Biochemist: How does this nanobody sit on its target, a bacterial cyclase?

Target: MEKRVLFDFDIEFTNGGGIQGQKFRLDIEGDDISDEELAQYIVEDMRLLMVDKVSILNKKIINEKHKRQD

Starting design: DVQLQESGGGLVQAGGSLRLSCAASGSTDDIQVRGWWRQAPGKEREFVARIDNGGRTNLADSVKGRFTISIDSAENTLALQMNRLKPEDTAVYYCFAIDQYPYWGQGTQVTVSS

Folding the sequences together gives this model.
Amino acid sequence: MEKRVLFDFDIEFTNGGGIQGQKFRLDIEGDDISDEELAQYIVEDMRLLMVDKVSILNKKIINEKHKRQD
Amino acid sequence: DVQLQESGGGLVQAGGSLRLSCAASGSTDDIQVRGWWRQAPGKEREFVARIDNGGRTNLADSVKGRFTISIDSAENTLALQMNRLKPEDTAVYYCFAIDQYPYWGQGTQVTVSS
């Protein structure tokens, strides 16, 4: 069964900057994903450098089917 | 998909001003954050500024008070106003945007001469 995680995030950069996102979805293998794993995935996927801290917020595992459409 | 196109780069003397623009096209309705990164020769790309859908801004410490980020919603165009430019601001400036996926422009060169 394919599952997704729904979450918000807050990224702080080492130079005082930051980026936030809401209602992001990620397909996961298995039934759960740790905050640490999710944070690492976001930084890699977005190719972000100079990251100081990533906070994962409002995490929820959901059973939505994978959709690639607009 | 979102396409980003930067413009407005160039050569300017220290103390001068320059305004960069980034036109967004394609499926732009879901963009949550837009911003600018830059890369100087021999250095890694660094965050400069971002603006979210609510108009809230955040800038790197080194450019606060000198740079201003804004969106012209009528033209779907992101801008970076750069004042009191310094030689250390010399870099290729990249526009970026995020919906569920990151998008990057091709970059525009800014050169600040002493």

Structural biologist: Every structure and outcome here is computed, and none has been tested experimentally. Numbering runs sequentially along each chain, without an antibody scheme.

The binder lies along the target strand from G16 to G21. Its CDR2 residues R50 and N58 hydrogen-bond to that strand's backbone, while its V33, F47, F96 and I98 surround target I19. CDR3 also reaches target F24 and the helical M46. The framework contributes too, with W37 against target F13, L48 and M50, and D61 pairing backbones with target N15.

Biochemist: The first step changes the binder by R50N/P102K. What happens?

Structural biologist: It ranks far worse than the start, with no reliable placement on the target. Binder R50 hydrogen-bonds to target Q20 and the G18 backbone, and P102 in CDR3 rests on target M46. Asparagine may be too short for those bonds, and lysine brings charge to a nonpolar contact.

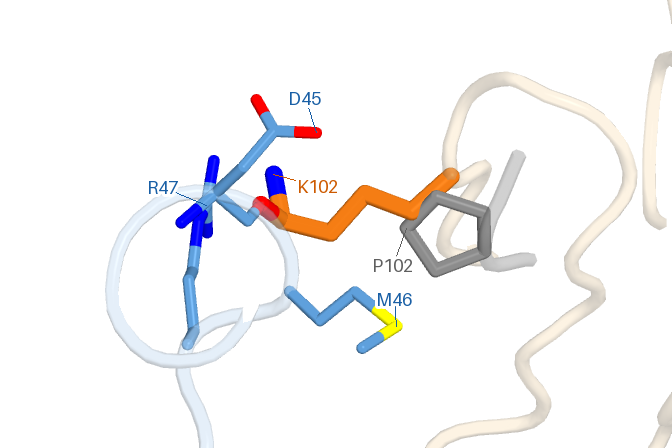
Binder P102K near target D45, M46 and R47, with the old side chain gray, the new one orange and target residues blue. Dashes in these pictures mark polar contacts in a single prediction; the text follows the consensus of the predictions, so the two can differ.

Biochemist: What about Q32Y/L59F, in CDR1 and CDR2?

Structural biologist: The calculation strongly disfavors it and finds no convincing pose. Binder Q32 lies against target Q22 and bonds to its backbone, whereas L59 only grazes target G16. A rigid tyrosine may not reproduce glutamine's bond, though either change could be responsible.

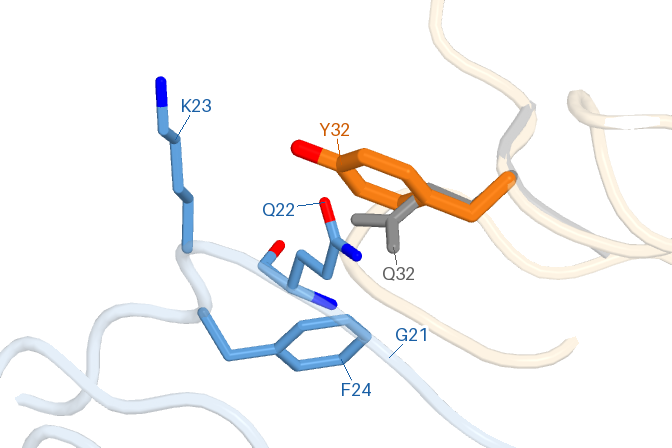
Binder Q32Y, laid onto the earlier design's pose, near target G21, Q22, K23 and F24.

Biochemist: And N58D/Q100E?

Structural biologist: It comes out far behind, with its position uncertain. Both original amides bond to the target's backbone, N58 at G16 and G18, and Q100 in CDR3 at K23 and R25. Carboxylates are similar in shape but cannot donate hydrogen bonds, which could explain the loss.

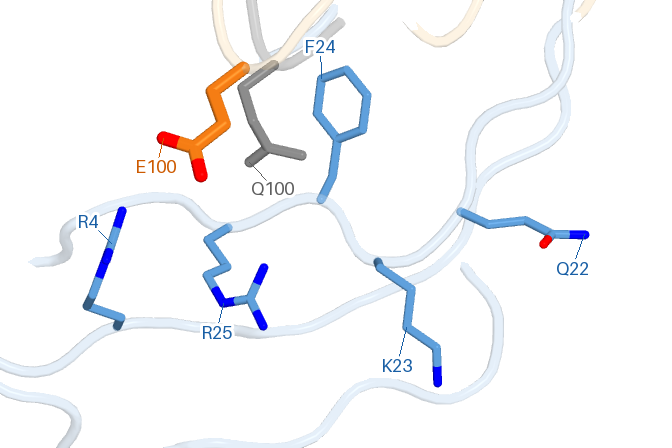
Binder Q100E with target R4, K23, F24 and R25.

Biochemist: How does N58S/Q100F fare at the same positions?

Structural biologist: This pair is also predicted to be very damaging, and gives no dependable pose. Serine may fall short of the target strand. Phenylalanine could in principle stack on target F24, but its side chain cannot replace glutamine's hydrogen bonds.

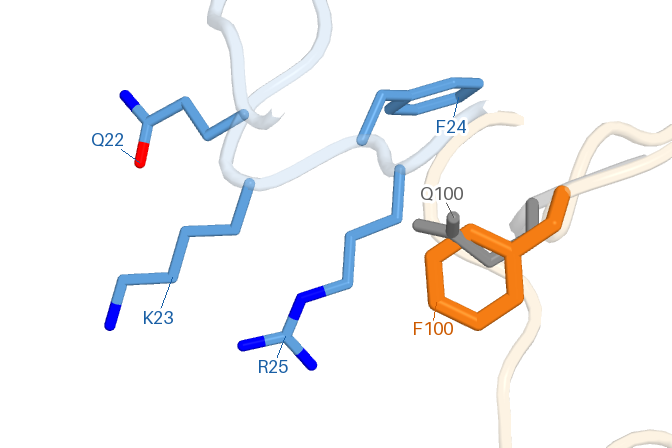
Binder Q100F with target Q22, K23, F24 and R25.

Biochemist: What does N58L/D99F do?

Structural biologist: It ranks much worse, so the start remains the current lead. Leucine gives up the polar group of binder N58, and a large ring replaces D99, a CDR3 residue that just brushes target F24. Without a trustworthy pose, this step alone cannot separate their effects.

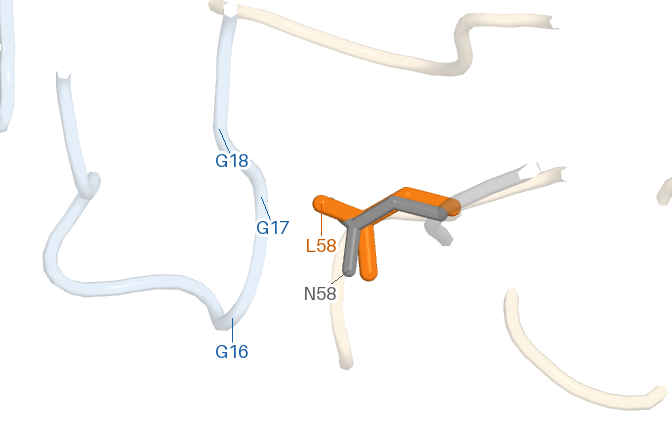
Binder N58L beside target G16, G17 and G18.

Biochemist: And V33T/I98L, in CDR1 and CDR3?

Structural biologist: That comes out ahead in the prediction and becomes the current lead. Both old side chains touch target I19. Now T33 only skims target Q20, while L98 keeps target F24 and M46. Leucine's branching may suit that hydrophobic patch, or threonine its polar neighbor, but the contacts show no obvious gain.

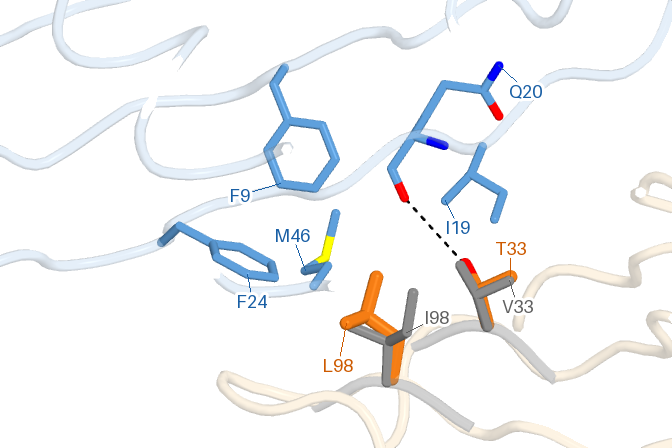
Binder V33T/I98L among target I19, Q20, F24 and M46.

Biochemist: On that background, what comes of Q32E/L59P?

Structural biologist: It falls far behind the current lead and cannot be placed reliably. Glutamate lacks the donor that binder Q32 probably offers the target Q22 backbone. L59 has little contact to lose, but proline could distort the binder's own backbone.

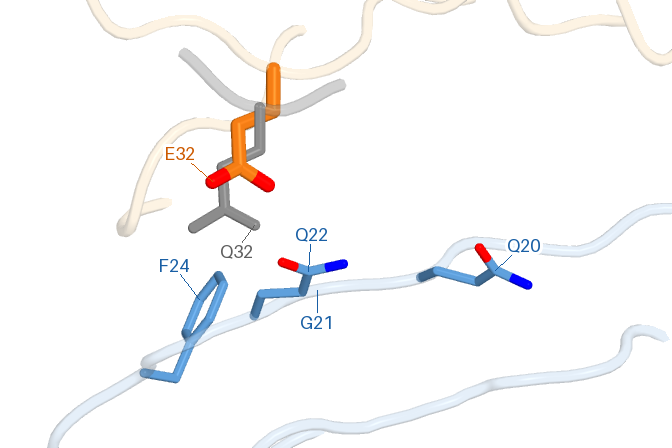
Binder Q32E near target Q20, G21, Q22 and F24.

Biochemist: How about T33V/L98Y?

Structural biologist: It is heavily disfavored, with no clear pose. Restoring valine leaves a binder that differs from the start only at position 98, which points to tyrosine. Its bulky, polar-tipped ring may fit poorly where leucine meets target F24 and M46.

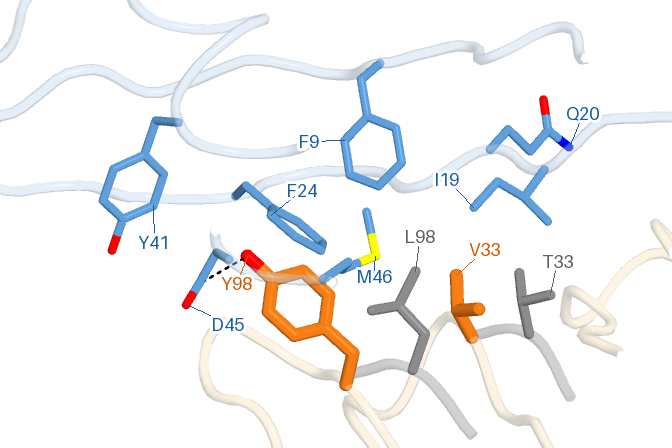
Binder T33V/L98Y among target F9, I19, F24 and M46.

Biochemist: What happens with N58L/D99T?

Structural biologist: The pair ranks better, and both changes carry forward. Binder L58 trades hydrogen bonds for packing against target G17 and G18, where the absence of side chains plausibly leaves room for it. T99, like aspartate, hardly touches target F24. Elsewhere, binder R45 gains a bond to the target R47 backbone, while binder E46 leaves target M50 and binder R50 loses its bond to target G18.

So L58 is acceptable, which casts suspicion on F99 in the earlier pairing, although the background also differs.

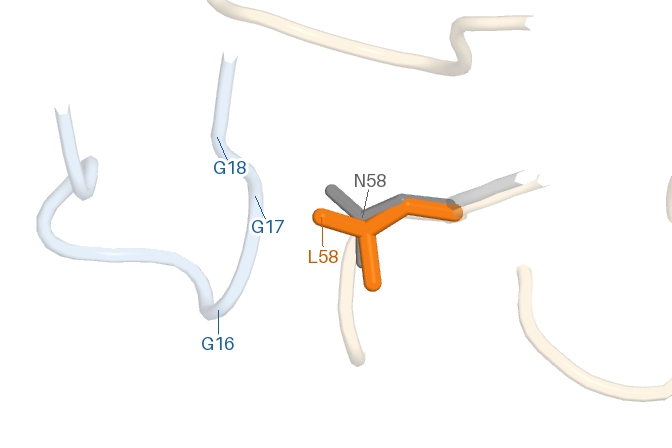
Binder N58L with target G16, G17 and G18.

Biochemist: And P102M alone?

Structural biologist: It is predicted to be advantageous and joins the current lead. Like proline, M102 contacts target M46, but its longer, flexible side chain may fit that nonpolar surface more closely. Binder W37 and E46 also pick up target M50, while binder R45 loses its new bond.

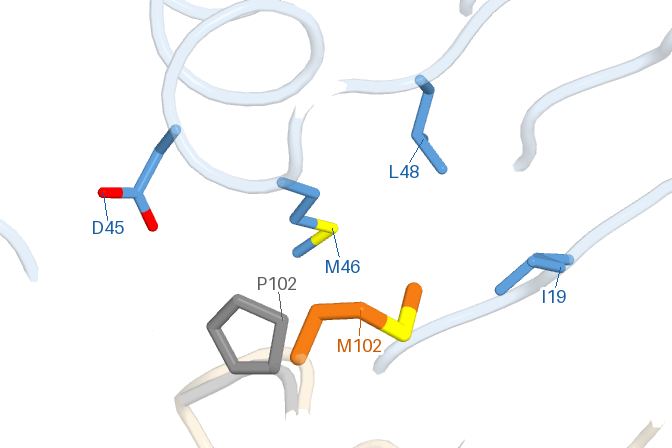
Binder P102M near target I19, D45, M46 and L48.

Biochemist: Where does R50Y/L98Y land?

Structural biologist: Far behind in the prediction, without a credible pose. It replaces the arginine that bonds to target Q20 and the leucine against target F24 and M46. Y98 is already suspect, so this says little about Y50 itself.

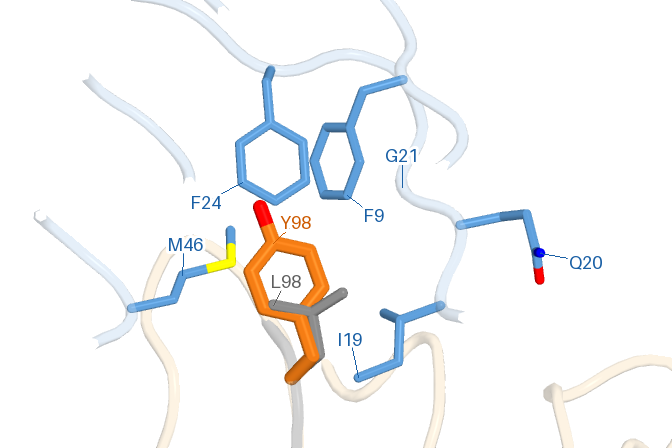
Binder L98Y, laid onto the earlier design's pose, near target F9, I19, F24 and M46.

Biochemist: What about F96A/L98P, both in CDR3?

Structural biologist: That ranks far worse, and its placement is unresolved. Alanine removes the ring resting on target I19. Proline shortens the side chain facing target F24 and M46 and may bend the loop. This step cannot apportion the damage.

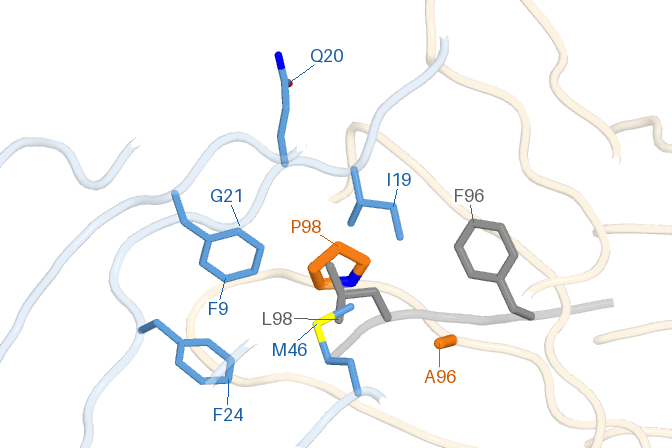
Binder F96A/L98P among target F9, I19, F24 and M46.

Biochemist: And Q32M/T33I in CDR1?

Structural biologist: The calculation disfavors it sharply and settles on no firm pose. Methionine cannot replace glutamine's bond to the target Q22 backbone, and isoleucine adds nonpolar bulk near target Q20. All the Q32 replacements fare badly, suggesting that the bond matters, though each comes with another change.

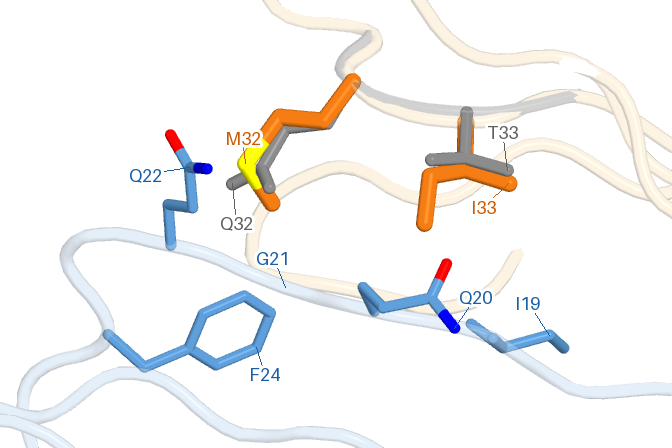
Binder Q32M/T33I, laid onto the earlier design's pose, near target I19, Q20 and Q22.

Biochemist: How does R50I/L98V do?

Structural biologist: It is predicted to be severely damaging, leaving no well-defined complex. Isoleucine's side chain cannot hydrogen-bond to target Q20, and valine may be too short to span target F24 and M46. Either loss might suffice.

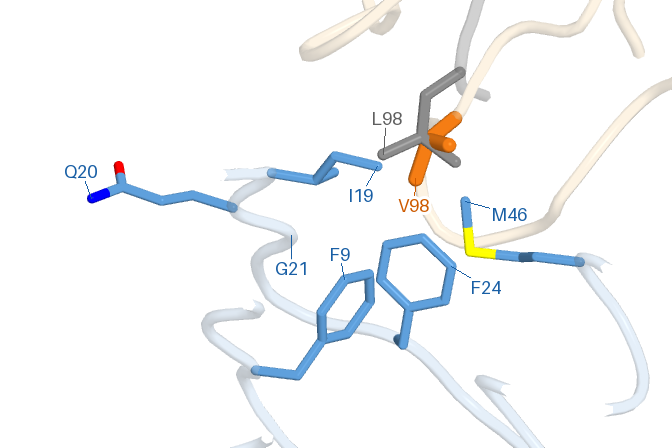
Binder L98V near target F9, I19, F24 and M46.

Biochemist: What comes of F96A/Y101R?

Structural biologist: It is favored by the calculation and becomes the current lead. A96 gives up target I19 and has no stable contact. In CDR3, Y101 only grazes target D45, and R101 lightly touches both that residue and target F24. Arginine may complement the aspartate's charge, but such faint contact hardly explains the gain.

The interface also shifts: binder T33 meets target I19, binder E44 takes over target M50 from W37 and E46, and binder R45 regains the target R47 backbone. Neither change earns sole credit, but tolerance of A96 suggests that proline is the main problem in F96A/L98P.

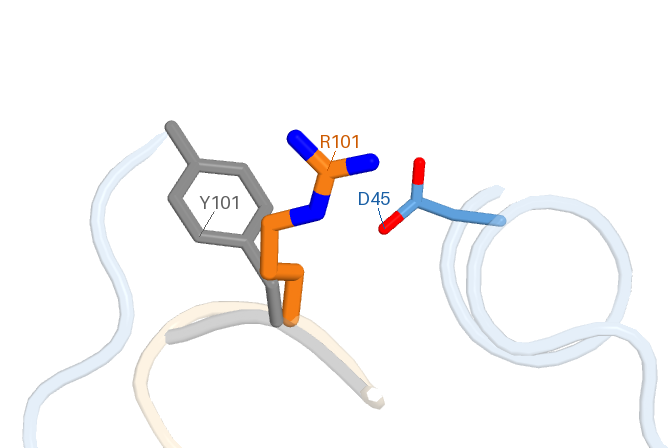
Binder Y101R beside target D45.

Biochemist: And L59H?

Structural biologist: It is predicted to be tolerated, ranking about the same, so the current lead keeps leucine. Both side chains merely brush target G16, which fits a position at the edge of the interface.

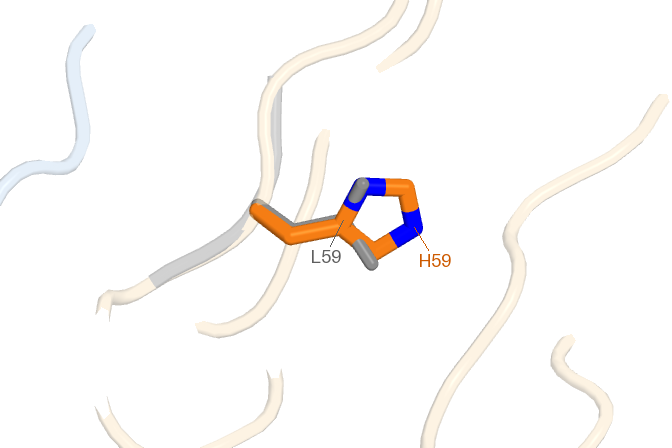
Binder L59H, with no target residue close enough to be drawn.

Biochemist: Which design is best overall?

Structural biologist: The one carrying V33T/N58L/F96A/I98L/D99T/Y101R/P102M. It ranks far better than the start, and its interface is predicted with confidence.

Final design: DVQLQESGGGLVQAGGSLRLSCAASGSTDDIQTRGWWRQAPGKEREFVARIDNGGRTLLADSVKGRFTISIDSAENTLALQMNRLKPEDTAVYYCAALTQRMYWGQGTQVTVSS

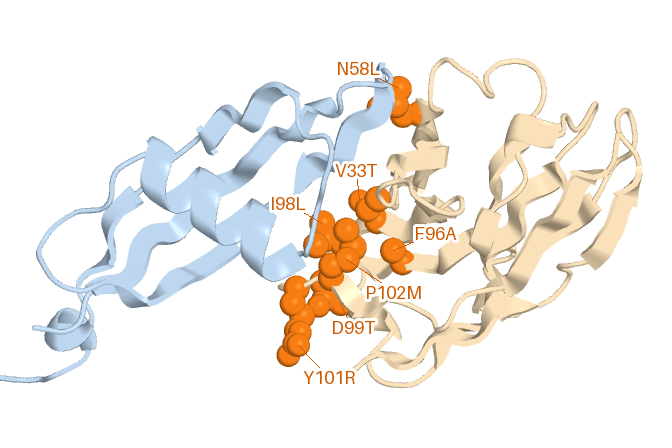
The whole final complex, with the target pale blue, the binder pale orange and side chains that differ from the start as orange spheres.

Biochemist: So what does this target want from a binder?

Structural biologist: The predictions favor aliphatic side chains at three binder positions: leucine at 98 against target I19, F24 and M46, methionine at 102 against target M46, and leucine at 58 over target G17 and G18. Of these, only the gain from M102 is isolated by a single change.

They also favor keeping polar side chains for hydrogen bonds: binder Q32 to the target Q22 backbone, Q100 to the target K23 and R25 backbone, and R50 to target Q20. The unchanged framework carries much of the rest, with aromatic W37, F47 and W104 together covering target F13, G17, R47 and L48, E44 against target L49 and M50, and D61 paired with target N15.

The calculation accepts threonine at binder positions 33 and 99, and alanine at 96 alongside arginine at 101. It disfavors designs that replace Q32, R50 or Q100, or that put tyrosine, proline or valine at 98 or phenylalanine at 99. Those warnings come from paired changes, and the clearest is against tyrosine at 98.